Fitting a small helical binder to an acidic, partly oily surface

A surface that mixes acidic side chains with exposed hydrophobic ones poses an awkward problem. A binder has to cover the oily patches without stranding the neighboring charges away from water or a partner. The target here, a putative signal peptide protein from Oliverunavirus (possibly one domain of it), presented such a surface, largely on helices.

Target sequence: MKFIIALIIGVLYAGNVTAQNQYVSTDNYGGLVHQYIEAAEILEEFQTLVVFDKACVSACTIYLSTEYTFPKCMKKGTIFGFHKPRFTKDTKVKDQNYLDLMIRAMWNSYPQPIKDYLTIHGWPEGNKYTIMLDKDMEGVLPYC

The starting minibinder had 63 residues and three helices: MRPPYSPRYNEIPDRGFLRVLRRNGVTDPAEQAYFFDVQEEHQDPDDPDSATSRVLRELGLIP

Predicted complex (target, then binder):
Amino acid sequence: MKFIIALIIGVLYAGNVTAQNQYVSTDNYGGLVHQYIEAAEILEEFQTLVVFDKACVSACTIYLSTEYTFPKCMKKGTIFGFHKPRFTKDTKVKDQNYLDLMIRAMWNSYPQPIKDYLTIHGWPEGNKYTIMLDKDMEGVLPYC
Amino acid sequence: MRPPYSPRYNEIPDRGFLRVLRRNGVTDPAEQAYFFDVQEEHQDPDDPDSATSRVLRELGLIP
């Protein structure tokens, strides 16, 4: 838009040099692992603040990766659900080497408190989840 | 306002997947090419509800 409004809004943007874009992840039940990796790379490029709200399940938990430095916080009451990546019924090519890579990549990306929790409570396959409540996540994320 | 999409932004996902491969021990170029080929079979670049599309839209980089 030519209304960068670089002059008038530029004064506002200059005053907000430390201001960051924000992305609200709300009721997020995951999807394709590689798409979440791609999304995380974009969030990293722009140092976008990620706000977790209500639920962050499955592939959404990629945003918790220690490989990324974008800022993140959680709303009170947000739940986090973890299970191993799996083929969906819509997956055309069920390449086990690719799935094993995604499982390995996802595990290696998690902060240690999450790994400790999943070691104790399980990191299930299929339709089951290990749930961490916001109170369980206090060693990982600040509240917004 | 930033342009909706640029060559640099289009390249971010490819650099990201390559970084994931390297961090997870996939450093041989032939093996990397194999995983890029398999990744393409799992993509849906036209999915408006993809995680990638939702982030790009929220950041104002696509409509």

All structures and binding changes described here came from computer prediction, with nothing measured at the bench. Each design added mutations to the current lead, initially the starting binder, and was compared with it.

The first design combined F35Y and V55I. Binder Phe35, in helix 2, rested against target Asn97, Tyr98 and Leu101, while Val55, in helix 3, sat among target Tyr23, Ala39, Ile42 and Leu43. The pair was predicted to be harmful. No reliable bound arrangement emerged, so crowding by the added hydroxyl or methyl group was only a guess.

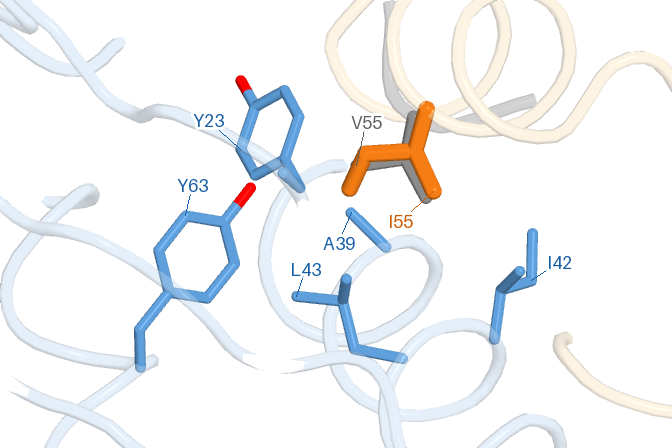
V55I among target Tyr23, Ala39, Ile42 and Leu43, with the old side chain gray, the new one orange and target residues blue. In every panel, a dashed line is a polar contact in that particular model; some don't hold up in repeat predictions, and the text doesn't count them.

Next came E41A and Q43R. The binder's Glu41 touched target Val93, and its loop residue Gln43 touched target His34. This design was predicted to bind more tightly and became the current lead. Ala41 kept the valine contact, and Arg43 formed a salt bridge with target Glu38. Removing an acid and adding a base probably suited the acidic surface, though neither mutation was tested alone.

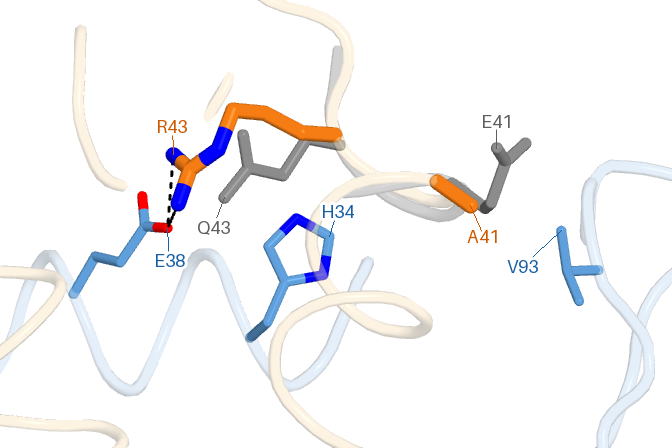
Q43R and E41A with target His34, Glu38 and Val93.

R23Y replaced a helix 1 arginine paired with target Glu67, and Y34H a helix 2 tyrosine hydrogen-bonded to target Asp95 and Asn97. Predicted binding weakened. Tyr23 touched target Glu67 and Asn108 without a salt bridge, and His34 held only the aspartate. Either polar loss could have mattered.

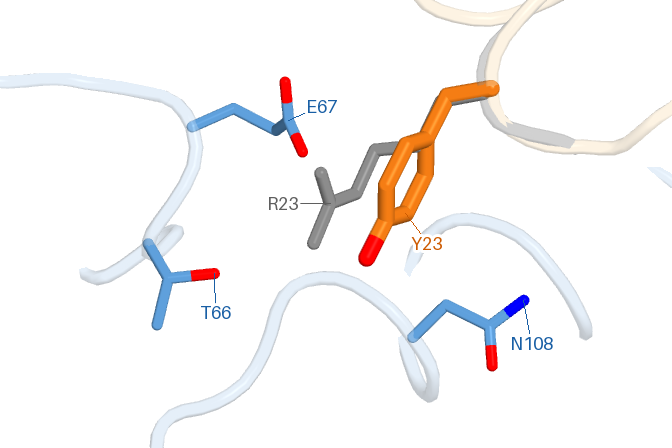
R23Y beside target Thr66, Glu67 and Asn108.

R8K altered a helix 1 residue bridging to target Glu45, while A51L enlarged a helix 3 residue against target Gln35 and Tyr36. Together they were predicted to be harmless but no improvement, so the current lead stayed. Leu51 additionally reached target Ala39, whereas Lys8 found no steady partner and some contacts elsewhere disappeared. Gains and losses may have canceled.

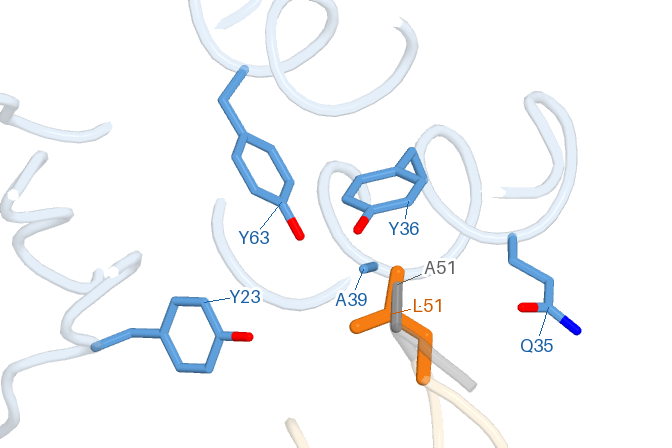
A51L near target Gln35, Tyr36 and Ala39.

Another design paired R19K with S50N. Binder Arg19, in helix 1, formed a salt bridge with target Glu41, and the loop's Ser50 lay against target Gln35. The design was predicted to bind more weakly. Both interactions survived, so the contacts did not explain the result.

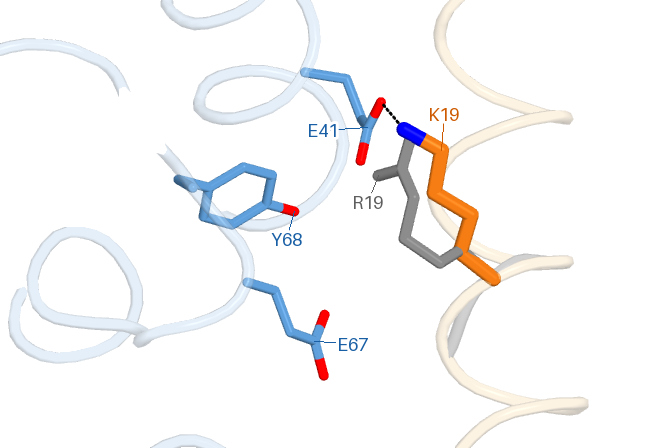
R19K with target Glu41, Glu67 and Tyr68.

G16L added a side chain where helix 1 grazed target Ile37 and Glu41, and L61F changed a loop leucine resting on target Phe46. These mutations were predicted to be very harmful, and the binder could not be placed with confidence. Glycine may have allowed a close approach that leucine blocked, although the larger Phe61 could also have interfered.

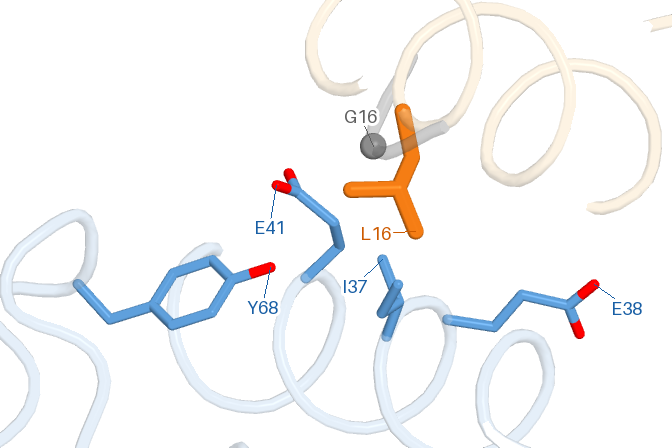
G16L facing target Ile37, Glu38 and Glu41.

In helix 2, Y34F removed the hydroxyl from a residue bonded to target Asp95 and Asn97, while V38F enlarged one touching target Asp95 and Tyr98. Much weaker binding was predicted. With no dependable model of the complex, lost hydrogen bonds and an oversized ring both remained plausible causes.

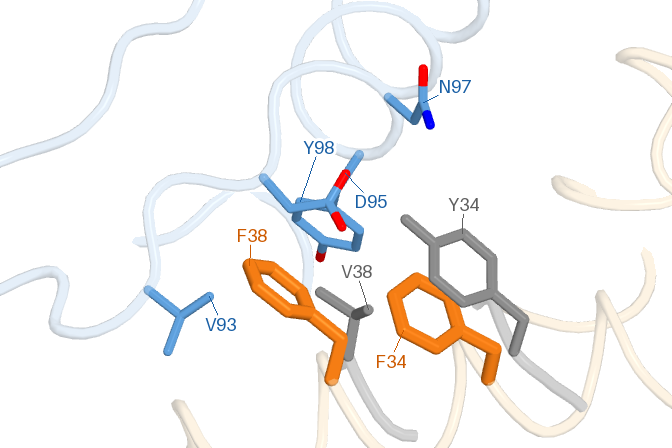
V38F and Y34F with target Val93, Asp95, Asn97 and Tyr98.

D47F changed a loop aspartate that skimmed target Gln35, and L59Y a helix 3 leucine lying against target Phe46 and Thr48. The combination was predicted to be strongly harmful. Phe47 had no stable contact, and Tyr59 only brushed target Asn21, suggesting that tyrosine did not fit the leucine's niche.

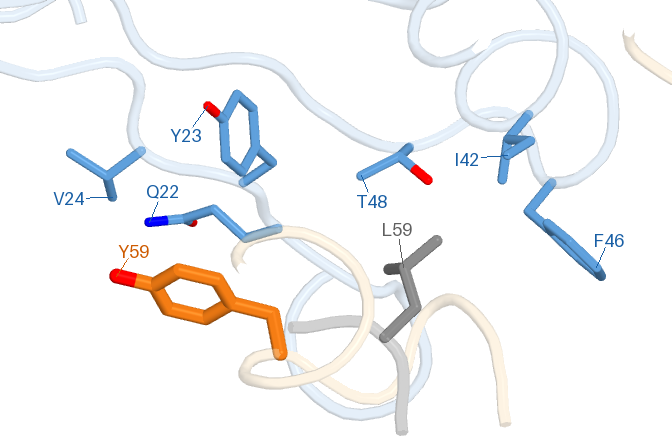
L59Y near target Tyr23, Phe46 and Thr48.

F35K put a charge where the binder's ring met target Asn97, Tyr98 and Leu101, and R43T replaced the partner of target Glu38. This design was predicted to bind far more weakly. Its placement was uncertain, but it probably sacrificed both hydrophobic burial and a charge pair.

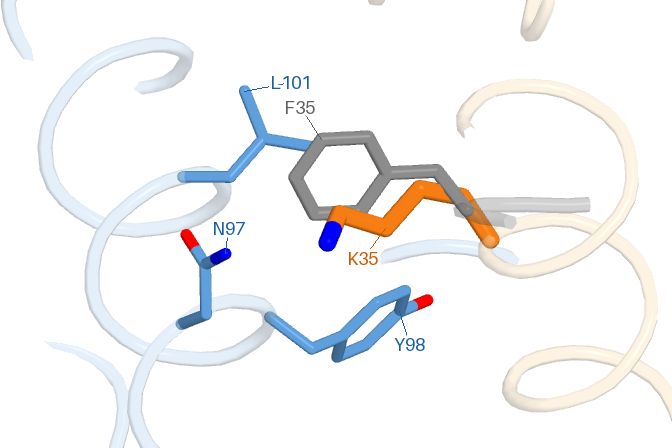
F35K beside target Asn97, Tyr98 and Leu101.

R19V and A41V introduced valines at the binder's salt bridge to target Glu41 and its contact with target Val93, respectively. Predicted binding fell sharply, leaving no trustworthy complex to inspect. Valine cannot form a salt bridge, and its branching near the backbone suits helices poorly, so either site could have suffered.

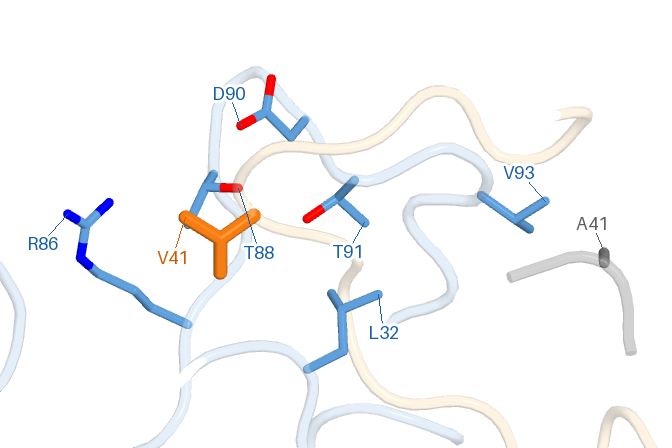
A41V laid onto the earlier design's pose, near target Leu32, Thr91 and Val93.

R23K and R43H exchanged the arginines paired with target Glu67 and Glu38, respectively. The mutations were predicted to be harmful. Lys23 preserved its salt bridge, but His43 made only glancing contact with target His34 and Lys92. Shorter and mostly neutral, histidine was probably a poor substitute for arginine.

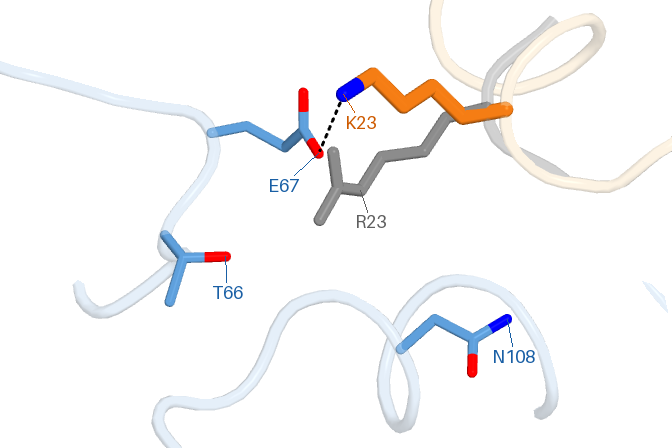
R23K with target Thr66, Glu67 and Asn108.

R43H then appeared with S50L, changing the loop residues that met target Glu38 and Gln35. Binding was predicted to be much weaker. His43 again lacked the salt bridge, while Leu50 still touched the glutamine. An oily side chain in that polar setting may have added to the cost.

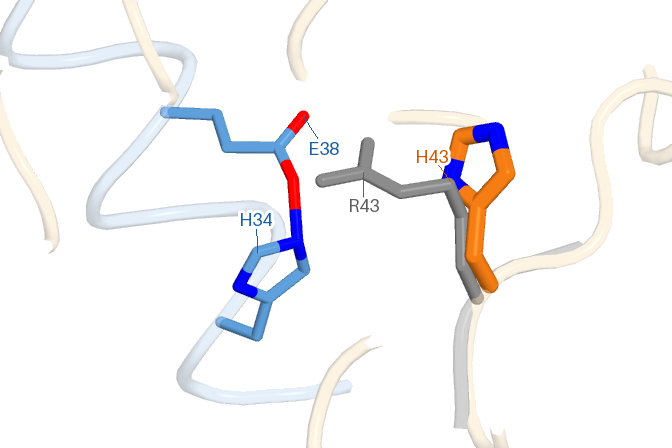
R43H beside target His34 and Glu38.

P13M replaced a helix 1 proline touching target Glu38, and V38I extended the valine against target Asp95 and Tyr98. The design was predicted to bind far more tightly and took over as the current lead. Both residues kept those neighbors, with Met13 also reaching target Ile42 and Ile38 reaching target Val93. Fuller hydrophobic packing, perhaps with a more regular helix, apparently outweighed losses such as the salt bridge from binder Arg15 to target Glu45. The two contributions could not be separated.

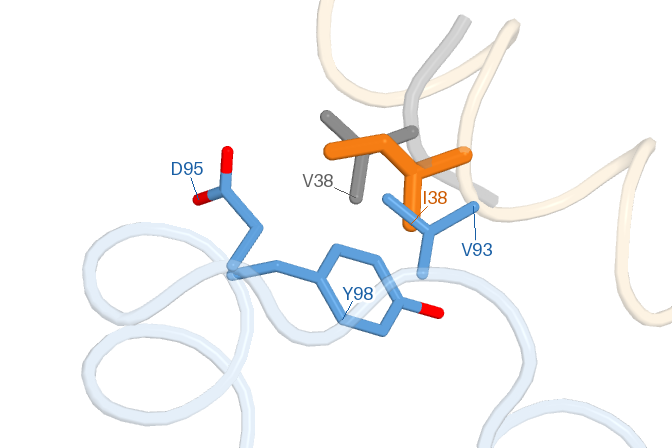
V38I among target Val93, Asp95 and Tyr98.

I12V and N24K both fell in helix 1. Binder Ile12 touched target Glu41, Ile42 and Glu45, while Asn24 touched target Ala105 and hydrogen-bonded to target Asn108 and, through the backbone, Arg104. The pair was predicted to be harmful. Val12 kept its neighbors, but Lys24 merely leaned on target Leu101, so the missing hydrogen bonds were a likely factor.

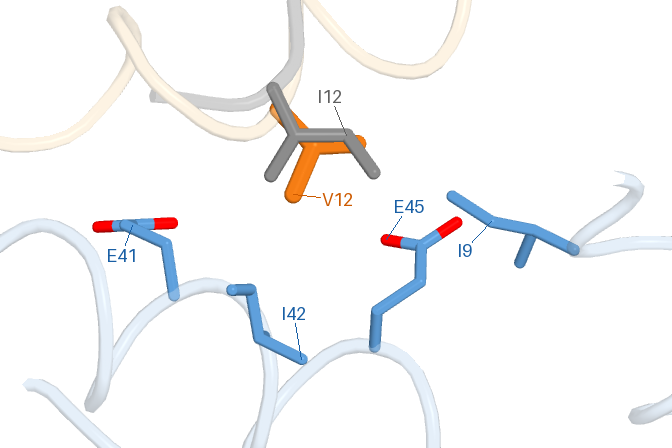
I12V near target Glu41, Ile42 and Glu45, with the old binder laid onto the new pose.

R23Q neutralized the partner of target Glu67, and V55L enlarged the residue surrounded by target Tyr23, Ala39, Ile42 and Leu43. Weaker binding was predicted. Leu55 retained those contacts, while Gln23 offered a hydrogen bond in place of the salt bridge. Lost charge attraction or a tighter squeeze could have been responsible.

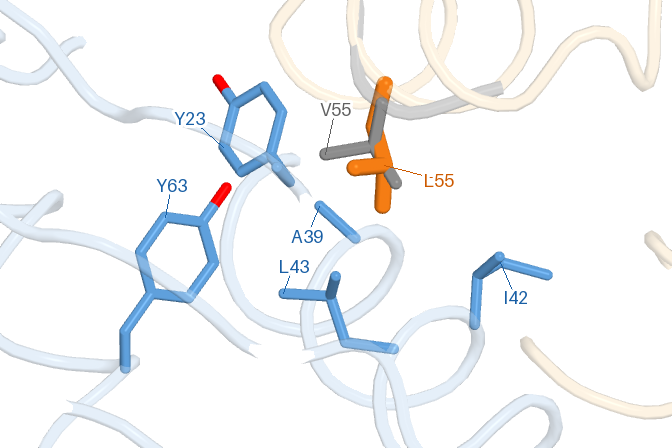
V55L among target Tyr23, Ala39, Ile42 and Leu43.

N24L revisited the asparagine beside target Arg104, Ala105 and Asn108, together with L56Y at a helix 3 contact with target Ile42. This design was predicted to bind more weakly. Tyr56 kept its contact, and Leu24 spread across the target helix with the backbone bond intact. That extra packing may not have repaid the lost hydrogen bond to target Asn108.

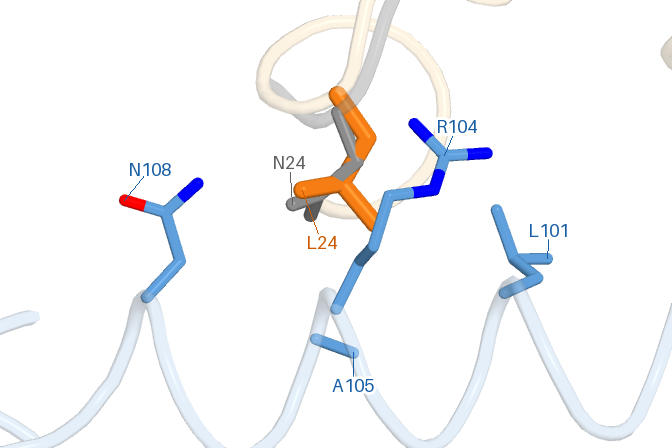
N24L against target Leu101, Arg104, Ala105 and Asn108.

P3K, in the binder's opening loop, and E40L, in helix 2, changed residues with no persistent target contact. They were predicted to be helpful, and the design became the current lead. Neither new side chain engaged the target steadily, though binder His42 gained a hydrogen bond to target His34 and some helix 3 contacts lapsed. The contacts gave no clear explanation, but a more positive net charge may have helped.

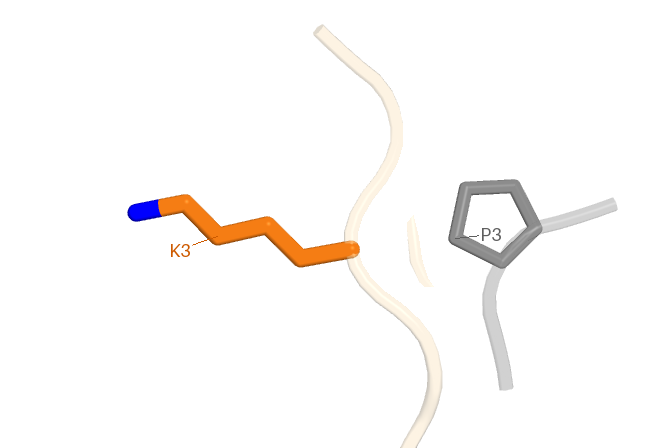
P3K with the old binder laid onto the new pose and no target residue close enough to draw.

F17I replaced a helix 1 ring touching target Tyr98, while N24A shortened the residue bonded to target Arg104 and Asn108. The mutations were predicted to be harmful. Ile17 lost steady contact, and Ala24 touched target Leu101 and kept the backbone bond but not the bond to Asn108. Both side chains were probably too short for their former jobs.

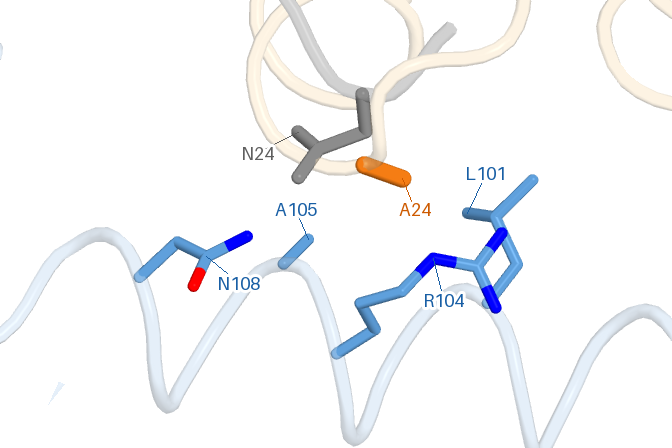
N24A with target Leu101, Arg104, Ala105 and Asn108.

The best design overall carried P3K, P13M, V38I, E40L, E41A and Q43R, and was predicted to bind far more tightly than the start, with a confidently modelled interface.

Final sequence: MRKPYSPRYNEIMDRGFLRVLRRNGVTDPAEQAYFFDIQLAHRDPDDPDSATSRVLRELGLIP

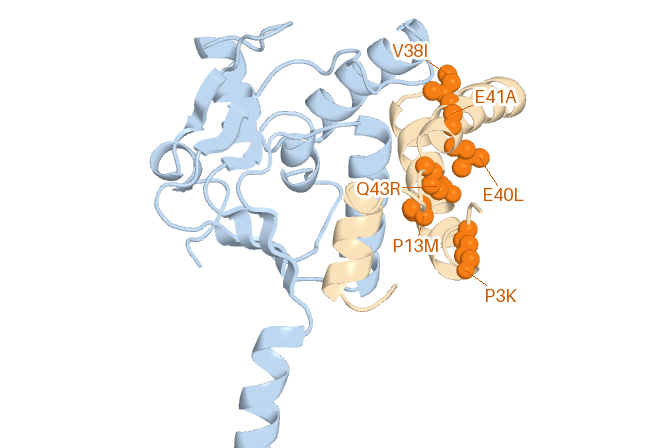
The whole final complex, with the target pale blue, the binder pale orange and side chains that differ from the start as orange spheres.

For this target, the predictions favored positive charge facing the acids: binder Arg19, Arg23 and Arg43 met target Glu41, Glu67 and Glu38, respectively. The salt bridge from binder Arg8 to target Glu45 seemed more negotiable. They also favored keeping specific hydrogen bonds, from binder Asn24 to target Asn108 and binder Tyr34 to target Asp95. Binder His42, never mutated, nestled between target His34 and the loop around Val93.

The hydrophobic patches appeared to want closely sized side chains. Binder Ile12 and Met13 covered target Ile42, while binder Phe17, Phe35 and Ile38 gathered around target Tyr98. Binder Val55, Leu59 and Leu61 lined the stretch formed by target Tyr23, Leu43, Phe46 and Thr48. Because mutations came in pairs, each preference remained an inference. Taken together, the predictions favored modest extensions at binder positions 13 and 38, and argued against bulk at 16 or 55, aromatic rings at 38 or 59, a charge at 35, and giving up well-placed polar partners for more oily contact.